Scientist: The target is an addiction module toxin of the RelE/StbE family: MKYKVIIRQKAEKQLNKLDDSMKLKIMRYIKQNLNNTDNPKKFGKALRYNLKGFWRYRVENYRIIAKIEKDKLVILIVQIDKRDKIYI

The starting nanobody, numbered sequentially along its chain, is: EVQLVESGGGLVQPGGSLRLSCAASGFTISSSWMSWVRQAPGKGLEWIGRILSDGSIKYNPSLKSLVTISRDNSKNTLYLQMNSLRAEDTATYYCARLDIRSIDGFYWGQGTTVTVSS

Predicted structure:
């Protein structure tokens, strides 16, 4: 069973603000490692506390925050930002 | 089906020139954001430059004097002209279509390998 990535509006806006080099690196990471994966947790870390239920992936000094919706086979990308700026 | 096929790579001597091609099918390159990127062996991706649908081009500042991006809309083909090649330019070169609104709209090809060596 393969998961499909959906990029939410907040994360889309964050991607639009990145320089072309970083935007490409993050998009390639998502395409290669998350979209159509059968194991969405493989490269991620489950988050705790106020982000419980979310997963975090790393691309250089940026973090991708996602919700894995197993029943819909969806990885919902909700936030993309530098590691010290993540908030929901 | 969207496809991007890079070609024109090969062995070239230092100081030489090479033109790479990226043939696109399944979409129109003149209505897309297109990029060139490269990856040297054992290294990460390095962005070379991009061309927008309106024809505006932006380059990586460190490569700007060495490369030229162009396209031929009648052939649906993107080009990368490289001059004064050096050993450090040895890499696999990819073209990419970028659509940040849909990960399914982001594609890159299999790449074409350029080796700069005596």
């Amino acid at each position: 069973m393969k998961y499909k990535v959906i990029i939410r509006q907040k994360a889309e806006k964050q991607l639009n603000k990145l320089d072309d080099s970083m935007k490409l690196k993050i998009m390639r990471y998502i395409k290669q490692n998350l979209n159509n994966t059968d194991n969405p947790k493989k490269f991620g870390k489950a988050l705790r506390y106020n982000l419980k239920g979310f997963w975090r992936y790393r691309v250089e000094n940026y973090r991708i925050i996602a919700k894995i919706e197993k029943d819909k086979l969806v990885i919902l990308i909700v936030q993309i930002d530098k590691r010290d700026k993540i908030y929901i | 089906e969207v496809q991007l096929v890079e070609s024109g790579g090969g062995l070239v001597q230092p100081g030489g020139s090479l033109r790479l091609s990226c043939a696109a099918s399944g979409f129109t390159i003149s209505s897309s954001w297109m990029s060139w990127v490269r990856q040297a062996p054992g290294k990460g991706l390095e962005w070379i430059g991009r061309i927008l649908s309106d024809g505006s081009i932006k380059y990586n500042p460190s490569l700007k004097s060495l490369v030229t991006i162009s396209r031929d809309n009648s052939k649906n083909t993107l080009y990368l002209q490289m001059n004064s090649l050096r050993a450090e330019d040895t890499a696999t070169y990819y073209c990419a279509r970028l659509d940040i609104r849909s990960i399914d709209g982001f594609y890159w090809g299999q790449g074409t390998t350029v080796t700069v060596s005596s």

Colleague: Every structure and outcome here is a computed view of the interface, with no laboratory measurement behind it.

Scientist: The first mutant has tyrosine in place of Asp104 and isoleucine in place of Phe106, both in CDR3. Asp104 forms a salt bridge with target Lys4 and a hydrogen bond with target Asn35. Phe106 lies against target Leu24, Met27, Arg28 and Lys31, with a backbone hydrogen bond to that lysine. Is this a gain or a loss for binding, in your view?

Colleague: Seemingly a loss, as predicted, so the starting design remains the parent. No reliable pose emerges, and I can't separate the two changes.

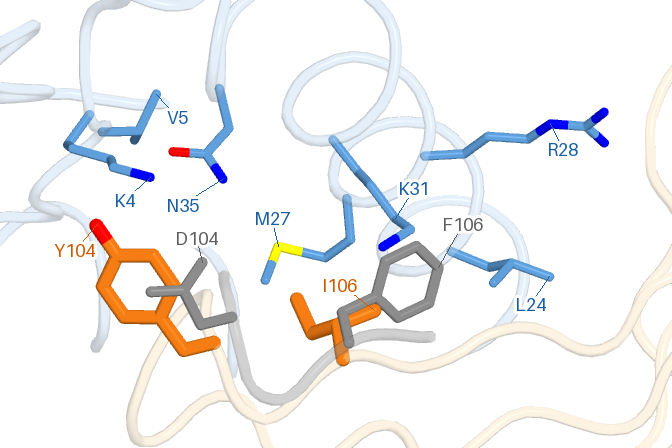
Tyrosine in place of Asp104 and isoleucine in place of Phe106, with old side chains gray, new ones orange, and target residues including Lys4, Met27 and Lys31 blue. Here and below, any dashes link polar atoms that lie close in one sampled model; some don't hold up in repeat predictions, and the text doesn't count them.

Scientist: Does tyrosine in place of Asp104 with tryptophan in place of Phe106, at those same contacts, weaken or strengthen binding?

Colleague: It weakens predicted binding, again without a trustworthy pose. Both mutants give up the aspartate's charge pairing, which may be their shared problem.

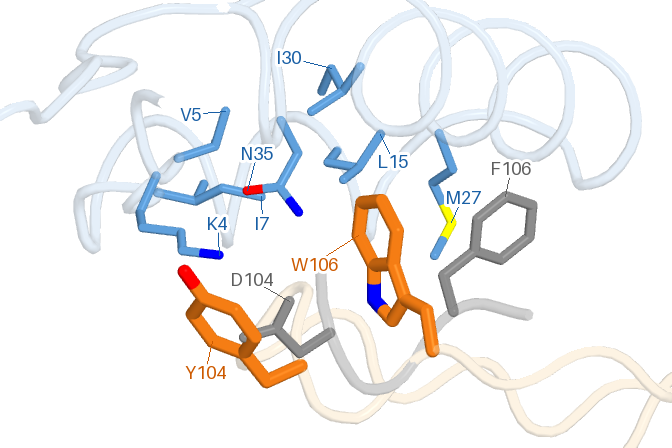
Tyrosine in place of Asp104 and tryptophan in place of Phe106, with target Lys4, Met27 and Asn35.

Scientist: Take asparagine in place of Ser35, a CDR1 residue with no steady target contact, and asparagine in place of Phe106, against the target helix. True or false: this costs binding.

Colleague: False; predicted binding improves greatly, and this becomes the parent. Binder Asn35 and Leu98 now meet target Leu24. Asn106 keeps the backbone bond to target Lys31 but sheds the ring's packing. Binder Ile100 reaches target Leu15, and Ile103 reaches target Ile7 while losing its Met27 contact and backbone bond to Lys31. Removing the ring may let CDR3 settle differently, though either change could contribute.

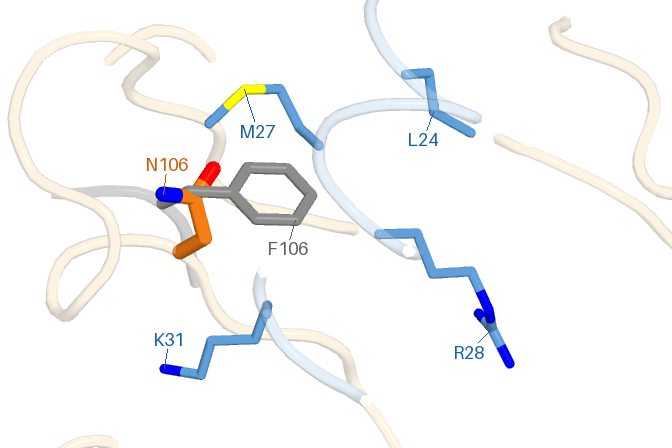
Asparagine in place of Phe106, with target Leu24, Met27, Arg28 and Lys31.

Scientist: Would valine in place of Asn106 and serine in place of Tyr107 be a gain or a loss? Asn106 has that backbone bond to target Lys31, which Tyr107 only grazes.

Colleague: A predicted loss. Val106 keeps the bond and rests against Lys31, while Ser107 makes no lasting contact. Binder Ile103 regains its backbone bond to Lys31 but leaves target Val5 and Ile7, suggesting that this hydrophobic contact matters more than the extra bond.

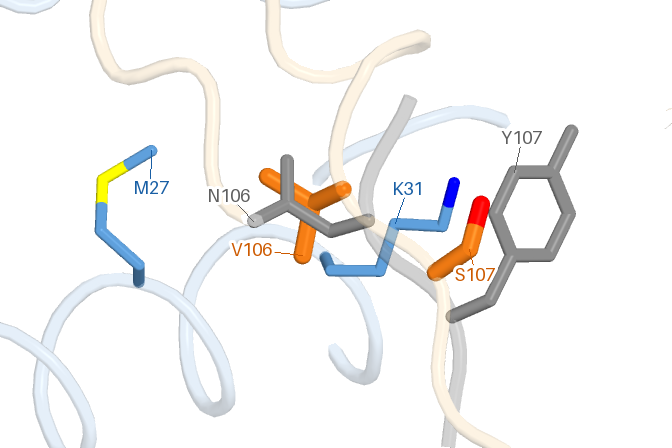
Valine in place of Asn106 and serine in place of Tyr107, with target Met27 and Lys31.

Scientist: Next is tyrosine in place of Leu98, which touches target Leu24, and arginine in place of Tyr107, at the edge of target Lys31. Do you expect a gain or a loss?

Colleague: Seemingly a large loss in modelled binding. Tyr98 touches target Leu24 and Met27, and Arg107 finds no stable partner. Binder Ile100 adds contact with target Glu12, and Ile103 and Asp104 add backbone bonds to Lys31. These contacts don't explain the decline.

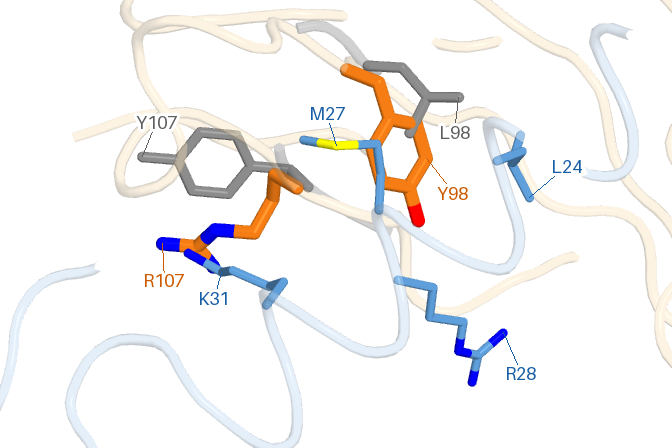
Tyrosine in place of Leu98 and arginine in place of Tyr107, with target Leu24, Met27 and Lys31.

Scientist: Binder Ile103 sits among target Val5, Ile7, Ile30, Lys31 and Asn35, while Asn106 bonds to Lys31. Does valine in place of Ile103, with phenylalanine in place of Asn106, weaken or strengthen binding?

Colleague: It weakens it in the prediction. Val103 loses target Ile7 and gains a backbone bond to Lys31. The restored ring covers target Met27, Arg28 and Lys31, but binder Ile100 loses target Leu15. Perhaps the ring shifts the loop away from those hydrophobic residues.

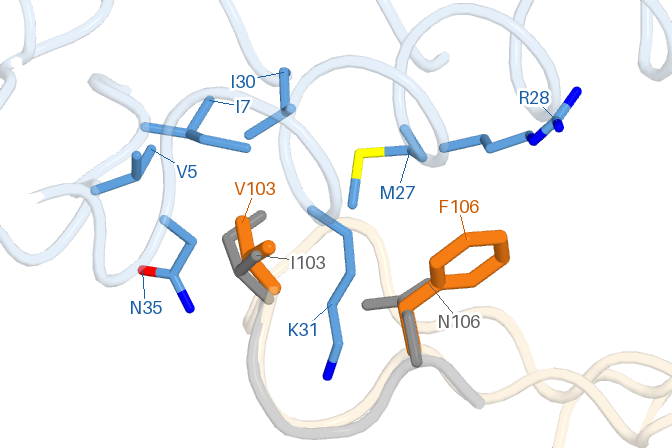
Valine in place of Ile103 and phenylalanine in place of Asn106, with target Ile7, Met27 and Lys31.

Scientist: Binder Asn35 touches target Leu24, and Lys58 in CDR2 forms a salt bridge with target Asp20. True or false: serine in place of Asn35 and isoleucine in place of Lys58 would cost binding.

Colleague: True, much of the predicted binding is lost, and the pose is uncertain. Serine has less reach and isoleucine cannot pair with a charge, so either could be responsible.

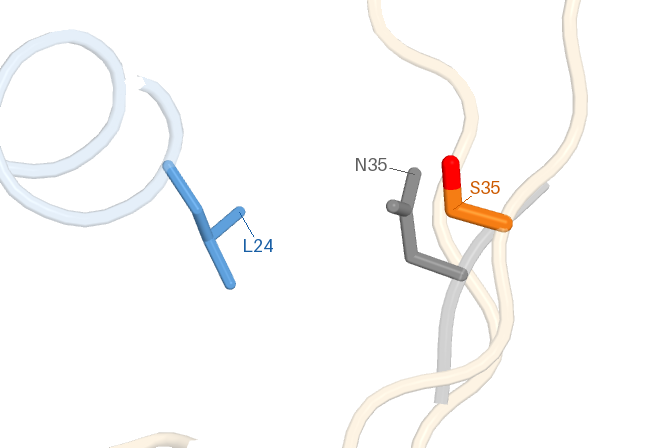
Serine in place of binder Asn35, with target Leu24.

Scientist: Would phenylalanine in place of Ile103 and glutamine in place of Asp104 be a gain or a loss? The isoleucine occupies the patch around target Val5 and Ile7, and the aspartate holds target Lys4 and Asn35.

Colleague: A large predicted loss, with no dependable pose. The ring may be too bulky for that patch, and neutral glutamine cannot keep the salt bridge.

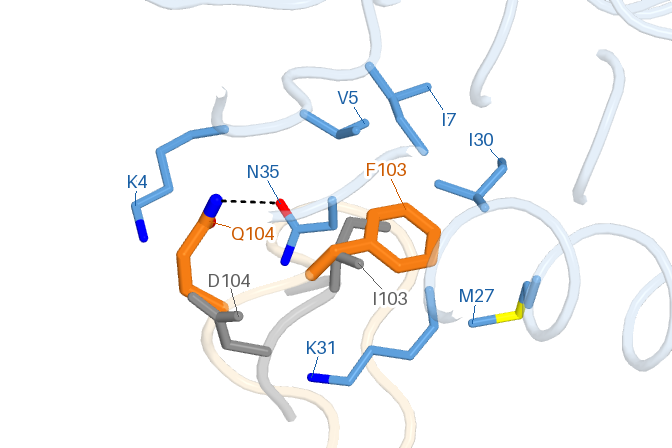
Phenylalanine in place of Ile103 and glutamine in place of Asp104, with target Lys4, Val5, Ile7 and Asn35.

Scientist: Now histidine in place of Ile100, which contacts target Leu15 and Met27, and asparagine in place of Arg101, which pairs with target Glu12. Is that a gain or a loss, as you see it?

Colleague: Seemingly a heavy loss, and the prediction cannot place the binder with confidence. A polar ring probably suits those greasy neighbours poorly, and a charge pair disappears at the same time.

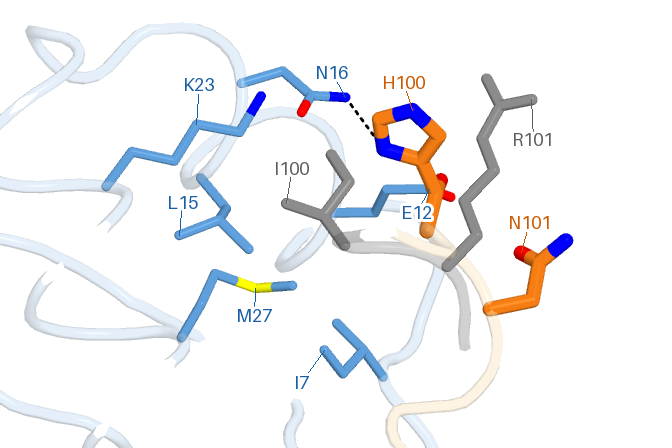
Histidine in place of Ile100 and asparagine in place of Arg101, with target Glu12, Leu15 and Met27.

Scientist: Does methionine in place of Asp99, which only brushes target Met27, weaken or strengthen binding?

Colleague: Neither; predicted binding is about steady, and the parent stays. Methionine also just brushes Met27, so this side chain probably contributes little to the interface.

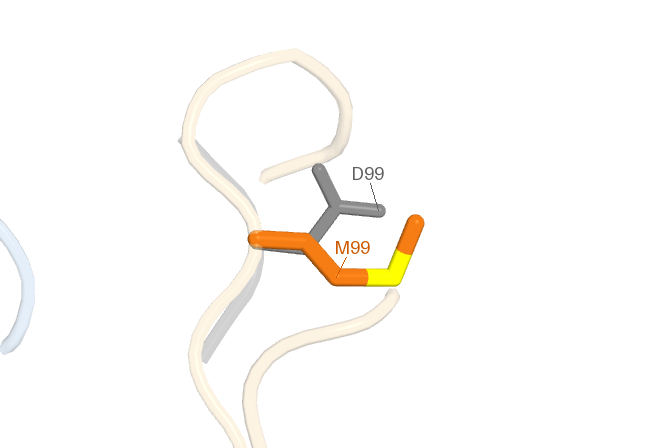
Methionine in place of Asp99, with no target residue near enough to be drawn.

Scientist: True or false: glutamate in place of that same Asp99, with glycine in place of Asn106, the backbone partner of target Lys31, would cost binding.

Colleague: True, computed binding falls sharply, leaving no convincing pose. Glycine may make the loop too flexible. Position 99 tolerates methionine, but that doesn't clear glutamate.

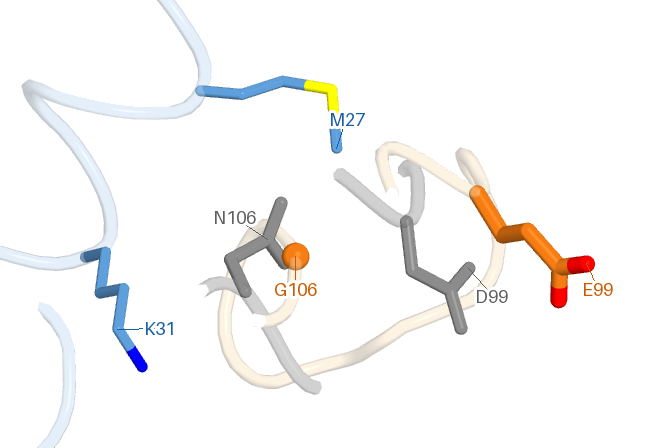
Glutamate in place of Asp99 and glycine in place of Asn106, with target Met27 and Lys31.

Scientist: Would valine in place of Ile103, on its own, be a gain or a loss? The isoleucine touches target Val5, Ile7, Ile30, Lys31 and Asn35.

Colleague: A predicted gain, and this is the new parent. Valine keeps all those neighbours with one carbon fewer, so it may fit more comfortably. The earlier valine mutant differs from this one only by Phe106, which points to the ring as the liability there.

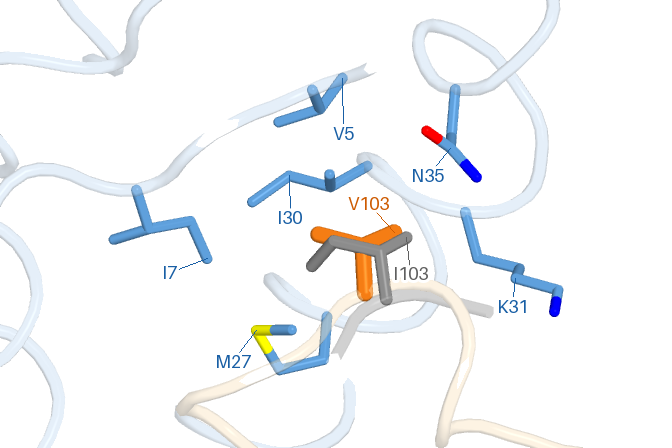
Valine in place of Ile103, with target Val5, Ile7, Ile30, Lys31 and Asn35.

Scientist: Consider tyrosine in place of Val103, in that same patch, and histidine in place of Lys58, which in this parent hardly reaches target Asp20. Would you call it a gain or a loss?

Colleague: Seemingly a large loss, with no secure pose predicted. As with phenylalanine, crowding at position 103 is plausible, though neither aromatic change appears alone.

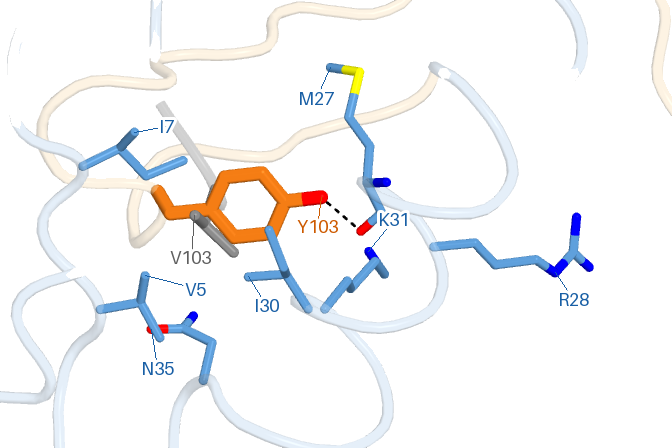
Tyrosine in place of Val103, with target Val5, Ile7 and Ile30.

Scientist: Arg50 in CDR2 forms a salt bridge with target Asp20, and binder Arg101 leans on and pairs with target Glu12. Does glutamate in place of Arg50, with lysine in place of Arg101, weaken or strengthen binding?

Colleague: It weakens modelled binding. Lys101 preserves both interactions with Glu12, whereas Glu50 puts a negative charge against Asp20. That repulsion is the likelier cause.

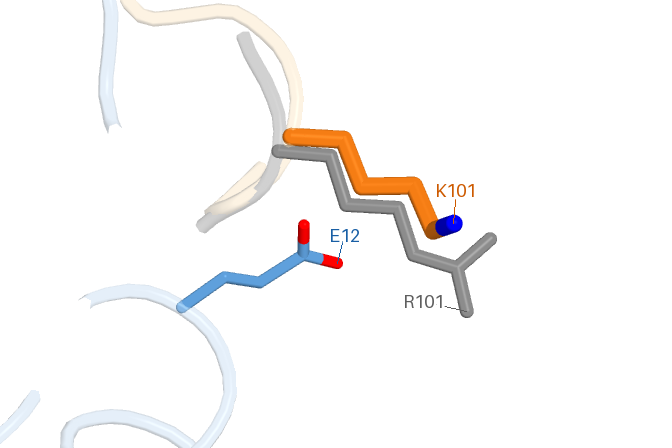
Lysine in place of Arg101, with target Glu12.

Scientist: Take threonine in place of Arg101, the partner of target Glu12, and glutamate in place of Asn106, which now touches target Met27 besides bonding to Lys31. True or false: this costs binding.

Colleague: True, the predicted loss is large, and no clear pose forms. Threonine cannot replace the salt bridge, and a charge beside Met27 may be unfavorable.

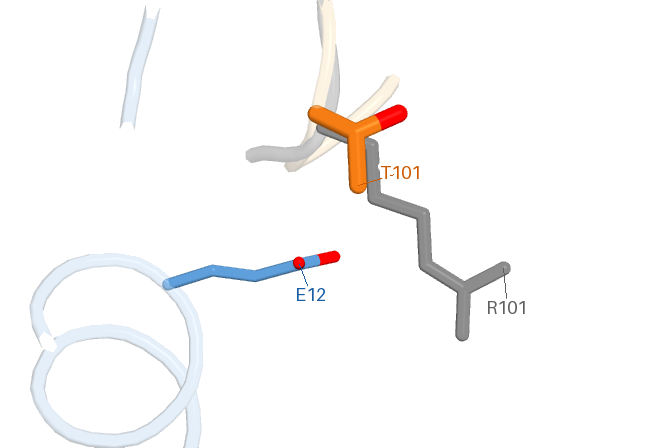
Threonine in place of Arg101, with target Glu12.

Scientist: Would valine in place of Leu98 and leucine in place of Asp104 be a gain or a loss? Leu98 rests on target Leu24, and Asp104 has its polar links to target Lys4 and Asn35.

Colleague: A large computed loss. Val98 still reaches Leu24, but Leu104 merely skims target Lys31 and Asn35. Losing the salt bridge and hydrogen bond probably matters most, although the shorter valine may contribute.

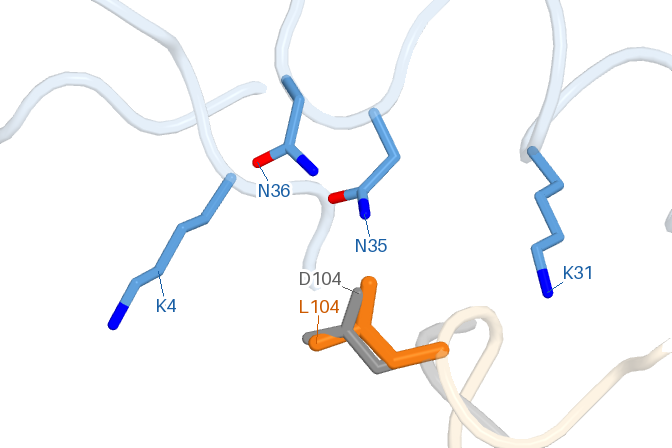
Leucine in place of Asp104, with target Lys4, Lys31, Asn35 and Asn36.

Scientist: Next is tyrosine in place of Trp33, which lies against target Lys23 from CDR1, and asparagine in place of Ser102, which has no consistent contact. A gain or a loss, in your view?

Colleague: Seemingly a gain in predicted binding, and both changes carry forward. Tyr33 keeps Lys23 and adds a hydrogen bond to target Asp20, while Asn102 has no steady partner. Binder Arg50 now also presses against Asp20, Ile100 trades target Met27 for Lys23, and Arg101 loses its salt bridge. A better fit around Asp20 may explain it, though Asn102 could influence the loop's shape.

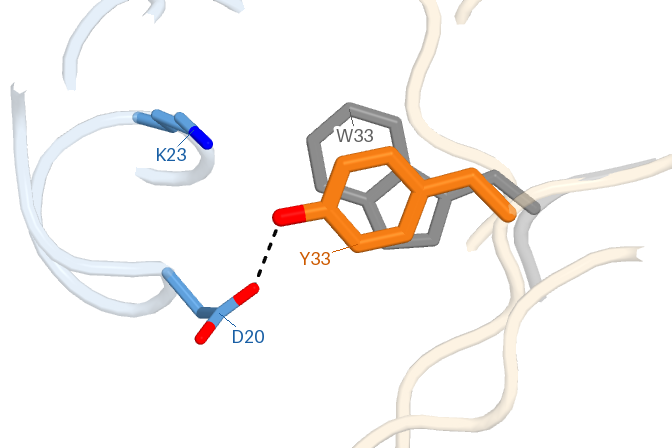
Tyrosine in place of Trp33, with target Asp20 and Lys23.

Scientist: Here binder Leu98 contacts target Lys23, Leu24 and Met27, and Val103 still sits by target Val5, Ile7 and Ile30. Does glutamine in place of Leu98, with glutamate in place of Val103, weaken or strengthen binding?

Colleague: It greatly weakens predicted binding, and no credible pose results. Both changes put polar groups on largely hydrophobic surfaces, where shedding their water is probably costly.

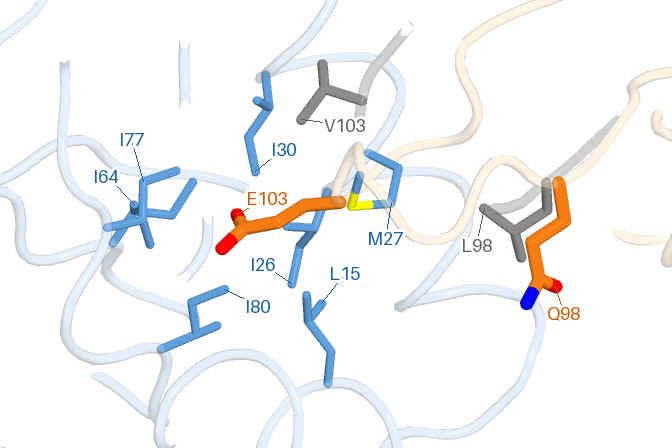
Glutamine in place of Leu98 and glutamate in place of Val103, laid onto the parent's pose, with target residues including Leu15, Met27 and Ile30.

Scientist: Which design comes out best overall?

Colleague: The one carrying Tyr33, Asn35, Asn102, Val103 and Asn106. It has a confidently modelled interface and is predicted to bind far better than the start: EVQLVESGGGLVQPGGSLRLSCAASGFTISSSYMNWVRQAPGKGLEWIGRILSDGSIKYNPSLKSLVTISRDNSKNTLYLQMNSLRAEDTATYYCARLDIRNVDGNYWGQGTTVTVSS

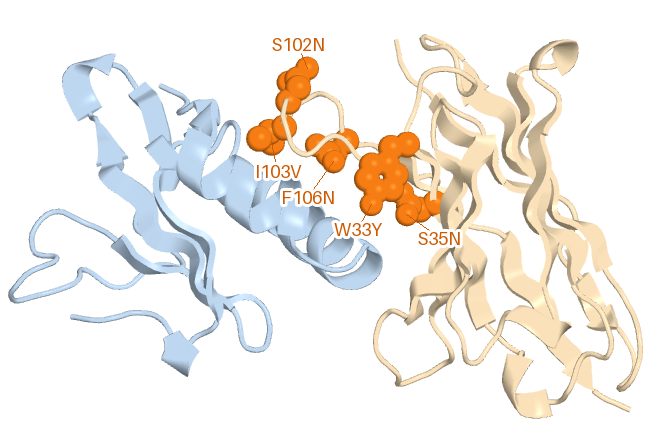
The whole final complex, with the target pale blue, the binder pale orange, and side chains that differ from the start as orange spheres.

Scientist: What does this target want from a binder?

Colleague: The predictions favor aliphatic side chains at the heart of CDR3: valine at 103 against target Val5, Ile7 and Ile30, leucine at 98 against Leu24 and Met27, and isoleucine at 100 against Leu15. The binder's framework residues Val37, Leu45, Trp47 and Trp108 add packing along the target helix from Asp20 to Arg28.

Around that core, they favor matched polar groups. Binder Tyr33 and Arg50 engage target Asp20, and Asp104 hydrogen-bonds to target Asn35. Asparagine is preferred to phenylalanine at 106, keeping the backbone bond to target Lys31 with less bulk, and binder Asn35 reaches target Leu24. Arg101 stays against target Glu12, though its salt bridge appears dispensable.

They disfavor aromatic or charged residues at 103, polar replacements at 98 or 100, losing the aspartate at 104, and a negative charge facing target Asp20. Each of those warnings comes from paired changes, so the blame on any single position remains an inference.